# Fitting a minibinder to a surface of lysines and aromatic rings

How can a small helical protein settle onto a surface that is both greasy and charged? The site here, on a pyridoxamine 5'-phosphate oxidase putative domain-containing protein, posed that problem: tryptophan, phenylalanine and methionine lay among lysines, whose long hydrocarbon stems end in a positive charge. Every complex was a prediction, and each effect on binding was read from its computed interface score, with nothing measured.

The target sequence: MLPKDVIDLMKNLGVFPVVIGTVDAQANQHITFITWIYPVNENTLRFAVSSKAKTSENIRETGKVAIQIFAPDKSLTCYGNAKEIISKIEGVPFDVSVFELKIDKVENSLFPGSTITGTIPFAHTGKILKMAELDEKVMSAVRGE

The starting minibinder: SSKAERDQRRLVRSLFKYGTPEETLSILQEIIIALEFEIQDLQQGGRSPGHTLAEAKEMLEIAEKALATALALIAAQ

Co-folded model of the target and the binder:
């Protein structure tokens, strides 16, 4: 299950960069990067994705999700099945869906003799105030507020 | 006229109708953000019921020009 220190870190940082893997019905892999993610508890992650993204389509087809988390001293892969819980967030400029992952397994991929020293660095580079507004609206829906 | 031309005219009319520079910039920025996400989705194998990739890129160019025009008008005040 997710460690409490990782849960607390993700909650404190707000948006949190992770890698997400999905598959379609033909087992074609898709890997991408998301930031709108929230740890509801040690077994449950909620996250948001553009409704028309390949990630969103794959989850609707197969439900299969892997999420890779990097944090200080952690390289964790969360496997499980996700469902769409909100089809369209209100008040945002394009269609964004919210999914809930039930975690079946957490693997530590940190190999001996090395460690992760921080989080993935992330910043908005254009339309910064608008992107911050978008983050707040999306994360409010993701958290259930 | 093409879909991109209609969308450009709509953006221009919105720029001149809605009055406050701040509101105009906000609307244009949101349109640009939405188009940027749509383009990314299309490039990564997602779907758009309303646009091809080429159409979305053309609409983005129009919206960016409209934003540049709005900024120039504000700077001239």
């Amino acid at each position: 299950m997710l460690p409490k220190d990782v849960i607390d870190l993700m909650k404190n940082l707000g948006v949190f960069p992770v890698v997400i893997g999905t598959v379609d019905a033909q087992a074609n892999q898709h890997i991408t990067f998301i930031t709108w993610i929230y740890p509801v508890n040690e077994n449950t992650l909620r996250f948001a994705v553009s409704s028309k993204a390949k990630t969103s389509e794959n989850i609707r087809e197969t439900g299969k999700v892997a999420i890779q988390i990097f944090a200080p001293d952690k390289s964790l892969t969360c496997y499980g099945n996700a469902k769409e819980i909100i089809s369209k967030i209100e008040g945002v400029p394009f269609d964004v869906s919210v999914f809930e992952l039930k975690i079946d397994k957490v693997e530590n991929s940190l190999f001996p003799g090395s460690t992760i020293t921080g989080t993935i660095p992330f910043a908005h580079t254009g339309k910064i105030l608008k992107m911050a507004e978008l983050d707040e609206k999306v994360m409010s829906a993701v958290r259930g507020e | 006229s093409s879909k991109a031309e209609r969308d450009q005219r709509r953006l221009v009319r919105s720029l001149f109708k809605y009055g406050t520079p701040e509101e105009t910039l906000s609307i244009l920025q949101e349109i640009i953000i939405a188009l940027e996400f749509e383009i990314q989705d299309l490039q990564q194998g997602g779907r758009s019921p309303g646009h091809t990739l080429a159409e979305a890129k053309e609409m983005l160019e129009i919206a960016e020009k409209a934003l540049a025009t709005a900024l120039a008008l504000i700077a001239a005040q």

The binder met the target through its second helix and the loop after it. Each candidate made one substitution in the parent sequence, meaning the best design up to that point.

## 1. Candidate E30D

Binder E30, in helix 2, rested against target P93 and formed a salt bridge with K130, but also lay near the target's negative E133. Shortening it to aspartate gave a candidate superior by the score, which became the parent sequence. D30 kept P93 and the salt bridge without the close approach to E133, so it probably preserved the attraction while easing a repulsion.

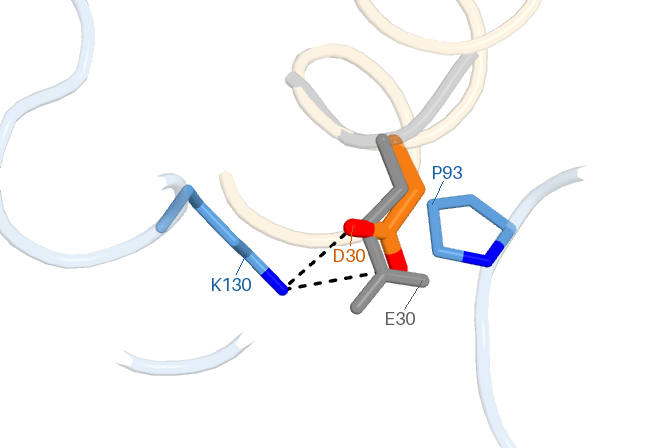
E30D beside target P93 and K130, with the old side chain gray, the new one orange and target residues blue. Here and below, any dashes link polar atoms that lie close in one sampled model; only those that persist from model to model count as bonds in the text.

## 2. Candidate D41F

Farther along helix 2, D41 hydrogen-bonded to target S50 and leaned on K52 and A53. With phenylalanine there, the design was far inferior by the score. No reliable pose emerged, plausibly because a bulky ring with no hydrogen-bonding group suited this polar spot poorly.

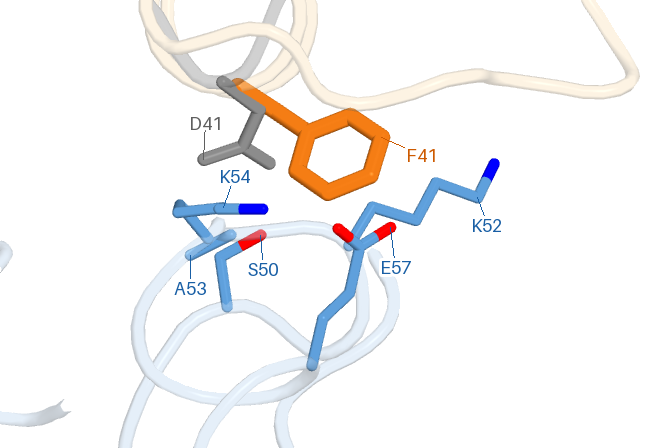
D41F overlaid on the parent pose, with target S50, K52, A53, K54 and E57.

## 3. Candidate F37Q

Glutamine replaced binder F37, a helix 2 ring nestled against target W36, F94 and M131. By the score, this was far inferior to the parent sequence. The binder could not be placed with confidence, suggesting that a flexible, polar amide was no substitute for a ring among these hydrophobic neighbours.

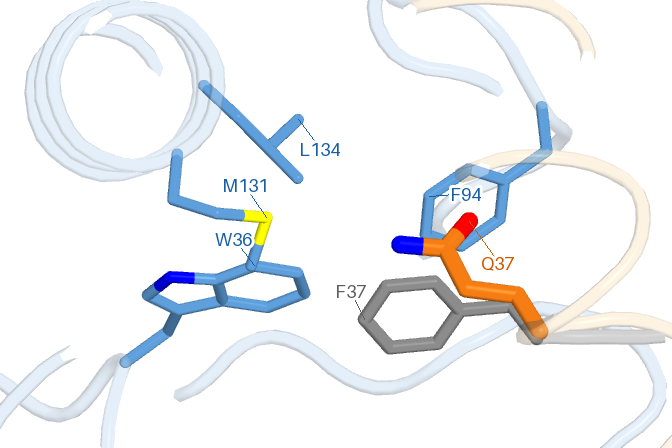
F37Q overlaid on the parent pose, with target W36, F94, M131 and L134.

## 4. Candidate F37Y

Tyrosine added a hydroxyl to the same ring, beside target W36, F94 and M131. The score rated this candidate inferior. Y37 still met both aromatic residues but lost M131, perhaps because the ring had to shift to accommodate its polar tip.

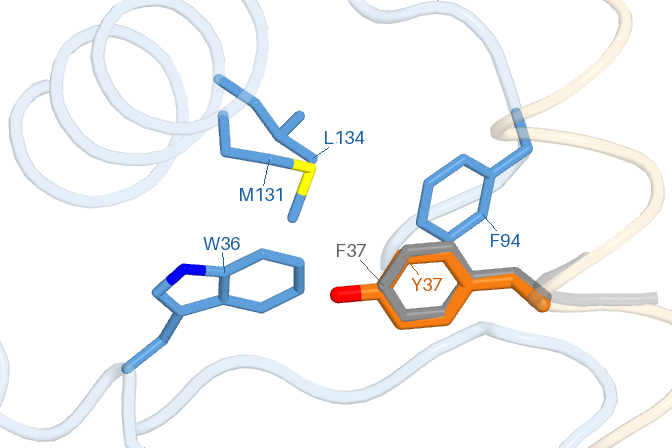
F37Y with target W36, F94, M131 and L134.

## 5. Candidate E36D

In the parent sequence, E36 of helix 2 formed a salt bridge with target K127. Trimming it to aspartate left the score about level, and the substitution was not kept. D36 had no lasting target contact, while binder Q44 gained a hydrogen bond to target T32. Either the changes offset each other or the bridge contributed little.

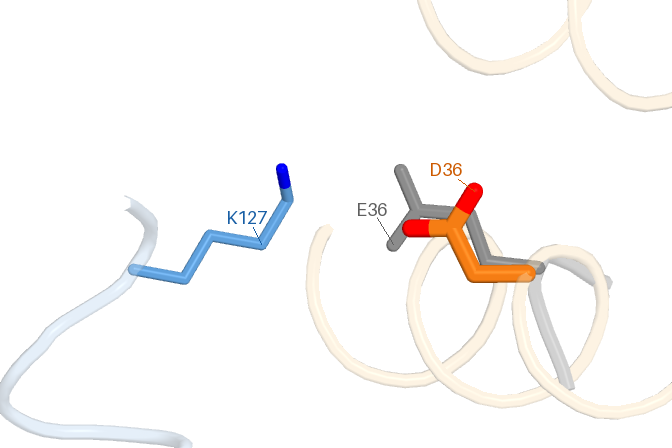
E36D with target K127.

## 6. Candidate P49V

Binder P49, in the loop after helix 2, lay against target K52. Valine in its place scored much the same, so proline stayed. V49 only grazed the lysine, which suggested that close packing here mattered little.

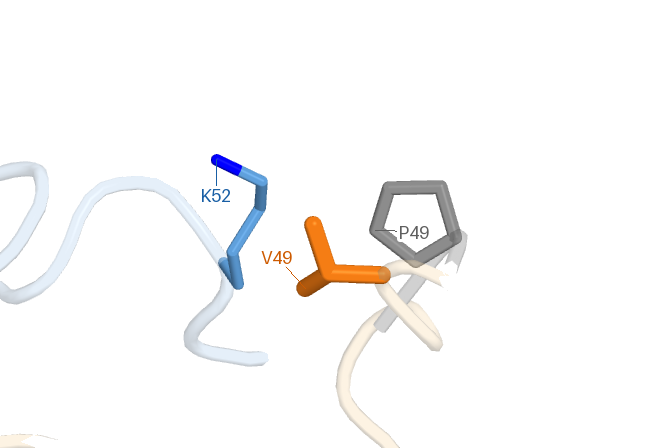
P49V with target K52.

## 7. Candidate S48W

Next door in the loop, S48 hardly reached target K52. Exchanging it for tryptophan proved inferior by the score. W48 did settle against K52, but binder R47 lost its backbone-to-backbone hydrogen bond with that residue, and binder Q29 lost contact with target K127. The large ring may have gained its contact by displacing the loop and nudging the helix.

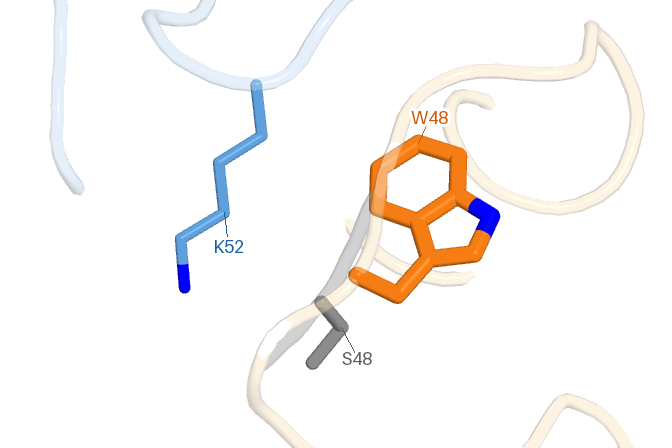
S48W with target K52.

## 8. Candidate D30N

Binder D30 touched target P93 and paired with K130; asparagine offered nearly the same shape without the charge. The result was far inferior by the score. With no dependable pose to inspect, the likeliest reading was that the negative charge facing K130 helped hold the predicted complex together.

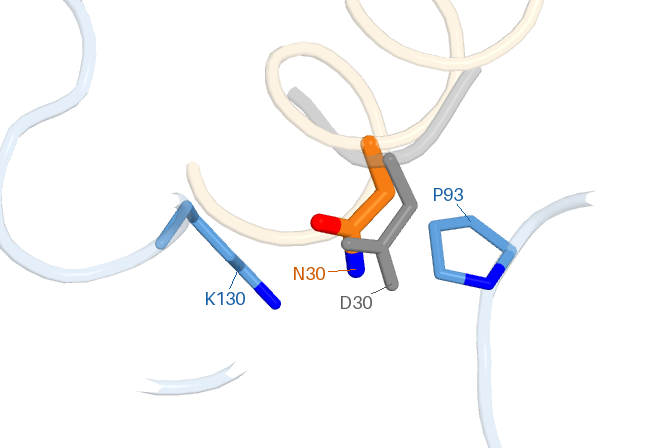
D30N overlaid on the parent pose, with target P93 and K130.

## 9. Candidate D30K

Lysine reversed the charge of binder D30, next to target P93 and K130. The score marked this candidate as far inferior. Its placement was uncertain, as might be expected when a salt bridge gives way to two positive side chains facing each other.

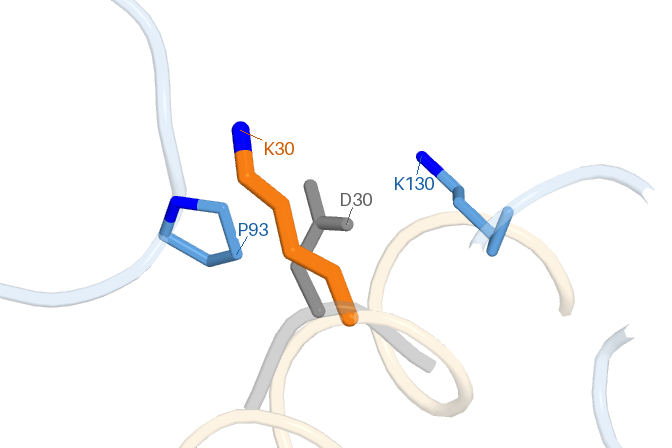
D30K overlaid on the parent pose, with target P93 and K130.

## 10. Candidate D41Y

Tyrosine, a ring bearing a hydroxyl, took over from binder D41 at target S50, K52 and A53. It came out far inferior by the score, and the prediction offered no trustworthy arrangement. A hydroxyl can hydrogen-bond, but this one probably sat too far from the backbone to stand in for a short carboxylate.

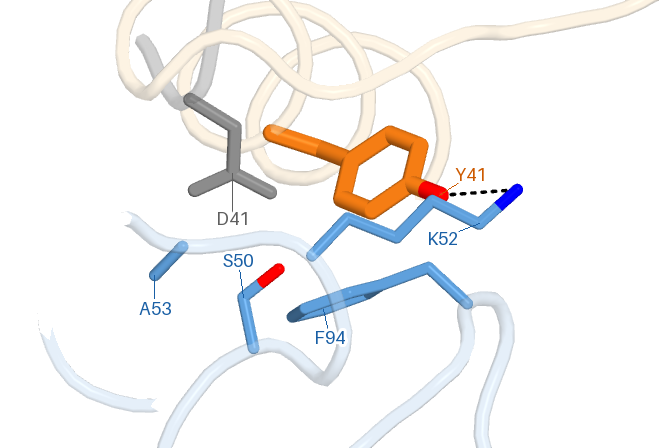
D41Y with target S50, K52, A53 and F94.

## 11. Candidate D41I

Binder D41, the hydrogen-bond partner of target S50, was next changed to the branched hydrocarbon isoleucine. This design was far inferior by the score and yielded no convincing pose. Since isoleucine is smaller than either ring, lost polarity seemed to be part of the trouble.

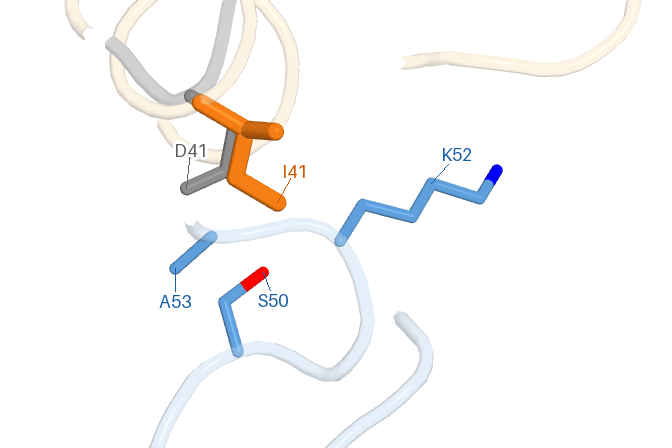
D41I overlaid on the parent pose, with target S50, K52 and A53.

## 12. Candidate I33Y

In the middle of helix 2, I33 was surrounded by target F94, K127, K130 and M131. Tyrosine made the candidate far inferior by the score. The modelled complex was unreliable; presumably a space that fitted a compact aliphatic group could not take a long ring with a polar end.

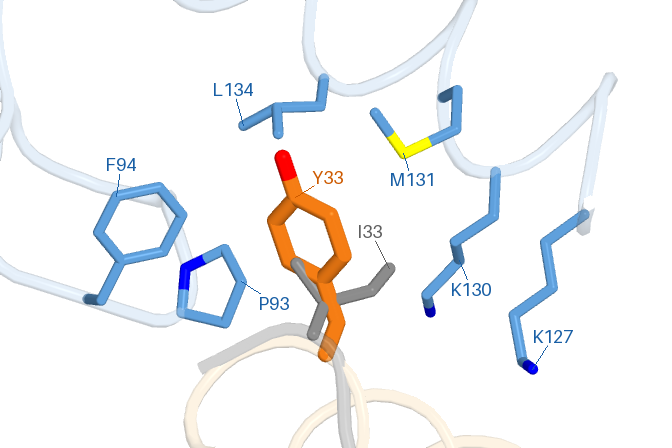
I33Y with target P93, F94, K127, K130, M131 and L134.

## 13. Candidate F37W

Tryptophan enlarged the ring of binder F37, which touched target W36, F94 and M131. Judged by the score, it was inferior. Like tyrosine, it retained W36 and F94 but not M131. Aromatic character apparently preserved the pose, with phenylalanine the best fit of those tried.

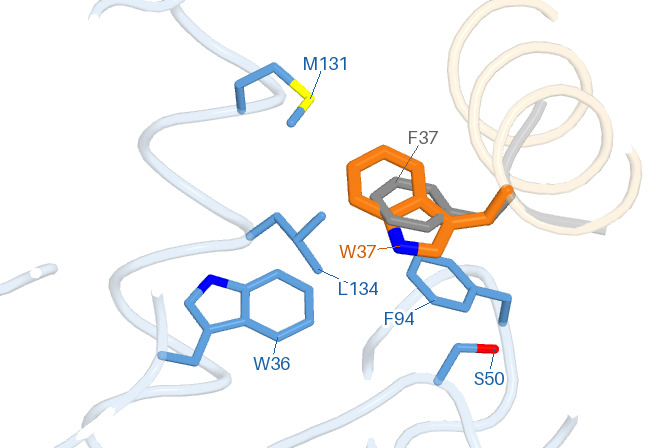
F37W with target W36, S50, F94, M131 and L134.

## 14. Candidate P49S

Serine replaced binder P49, the loop residue resting on target K52. This candidate was superior by the score and became the parent sequence, carrying D30 with it. S49 rested on the same lysine, so the contacts did not explain the gain. Merely removing proline seemed insufficient, given the valine result; a small polar residue may have suited the loop better.

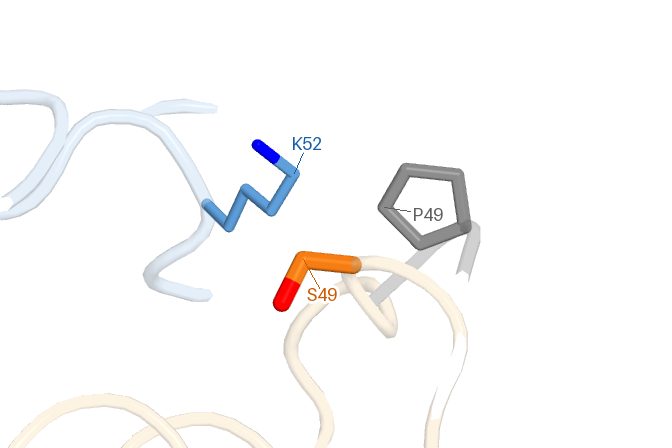
P49S with target K52.

## 15. Candidate D41N

Asparagine neutralized binder D41 while keeping its size, beside target S50, K52 and A53. Against the new parent sequence, it was inferior by the score. N41 kept both the hydrogen bond and the packing. A short polar group thus seemed enough to hold the pose, while aspartate's charge probably added attraction to nearby target lysines.

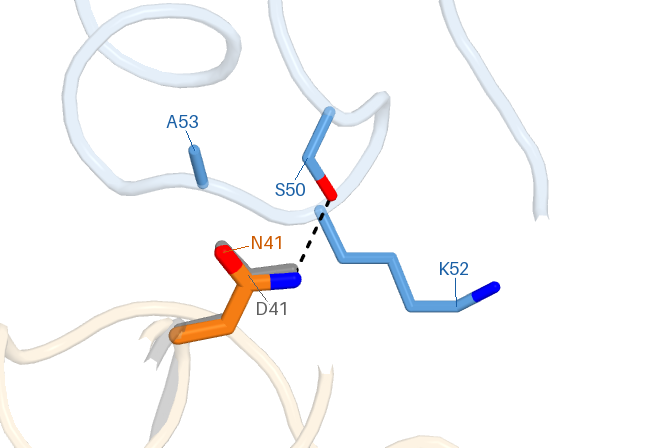
D41N with target S50, K52 and A53.

## 16. Candidate A56L

In binder helix 3, A56 made no consistent contact with the target. Enlarging it to leucine left the score essentially unchanged, and alanine was retained. L56 found no steady partner either, so its extra hydrocarbon apparently added nothing to the interface.

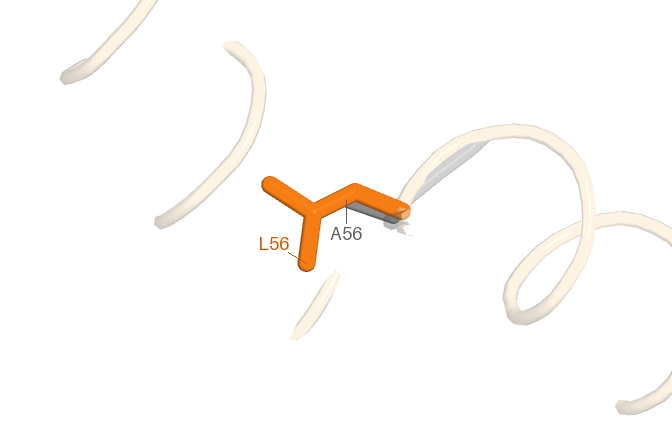
A56L, with no target residue near enough to be drawn.

## 17. Candidate E36K

Binder E36, salt-bridged to target K127, was switched to lysine. By the score, the candidate was far inferior. K36 put a positive charge close to K127, and binder I33 lost its packing against target F94 and K127. As losing the bridge had been tolerated with aspartate, repulsion that disturbed the neighbouring packing was the likelier cause.

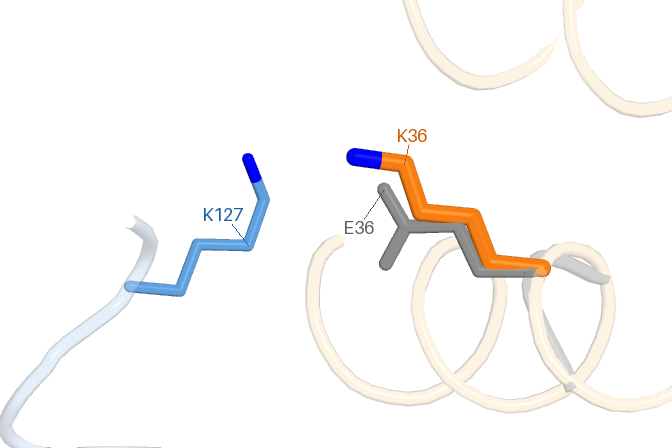
E36K with target K127.

## 18. Candidate L67E

Glutamate replaced L67, a helix 3 residue with no stable target contact. The design was far superior by the score and became the parent sequence. E67 formed a salt bridge with target K127, while binder E36 gave up its own, and binder S26 gained a backbone hydrogen bond to target K130. Helix 3 may have offered a better approach to K127, letting helix 2 seat more favorably.

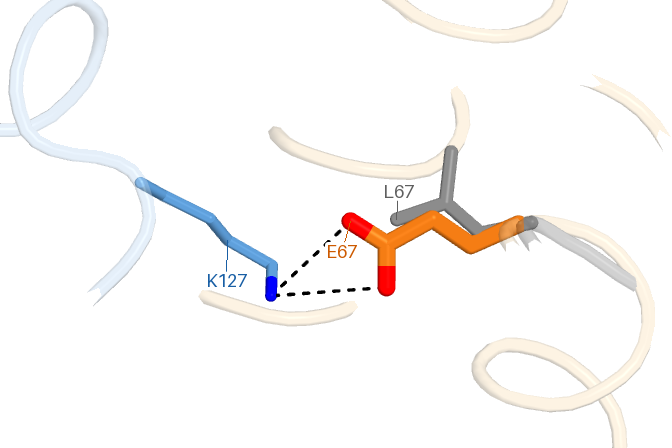
L67E with target K127.

## The resulting design and what the target favored

The best design overall combined E30D, P49S and L67E. It was far superior to the start by the score, and its interface was predicted with confidence.

Its sequence: SSKAERDQRRLVRSLFKYGTPEETLSILQDIIIALEFEIQDLQQGGRSSGHTLAEAKEMLEIAEKAEATALALIAAQ

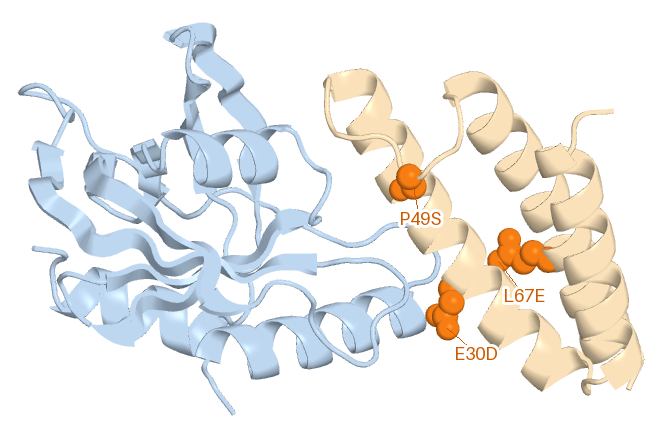
The whole final complex, with the target pale blue, the binder pale orange and the side chains that differ from the start as orange spheres.

The predictions favored a closely fitted hydrophobic centre on binder helix 2: a compact aliphatic I33 among target F94, K127, K130 and M131, and a plain aromatic F37 against target W36 and F94. Around it they favored well-placed acids, with D30 facing target K130, D41 hydrogen-bonding to target S50, and E67 reaching target K127. In the binder loop they preferred serine at positions 48 and 49, with the R47 backbone bonded to target K52.

The substitutions to avoid, by these predictions, were those that removed the charge at binder position 30 or 41, set lysine against lysine at 30 or 36, put a large ring at 33, 41 or 48, or made position 37 larger or more polar.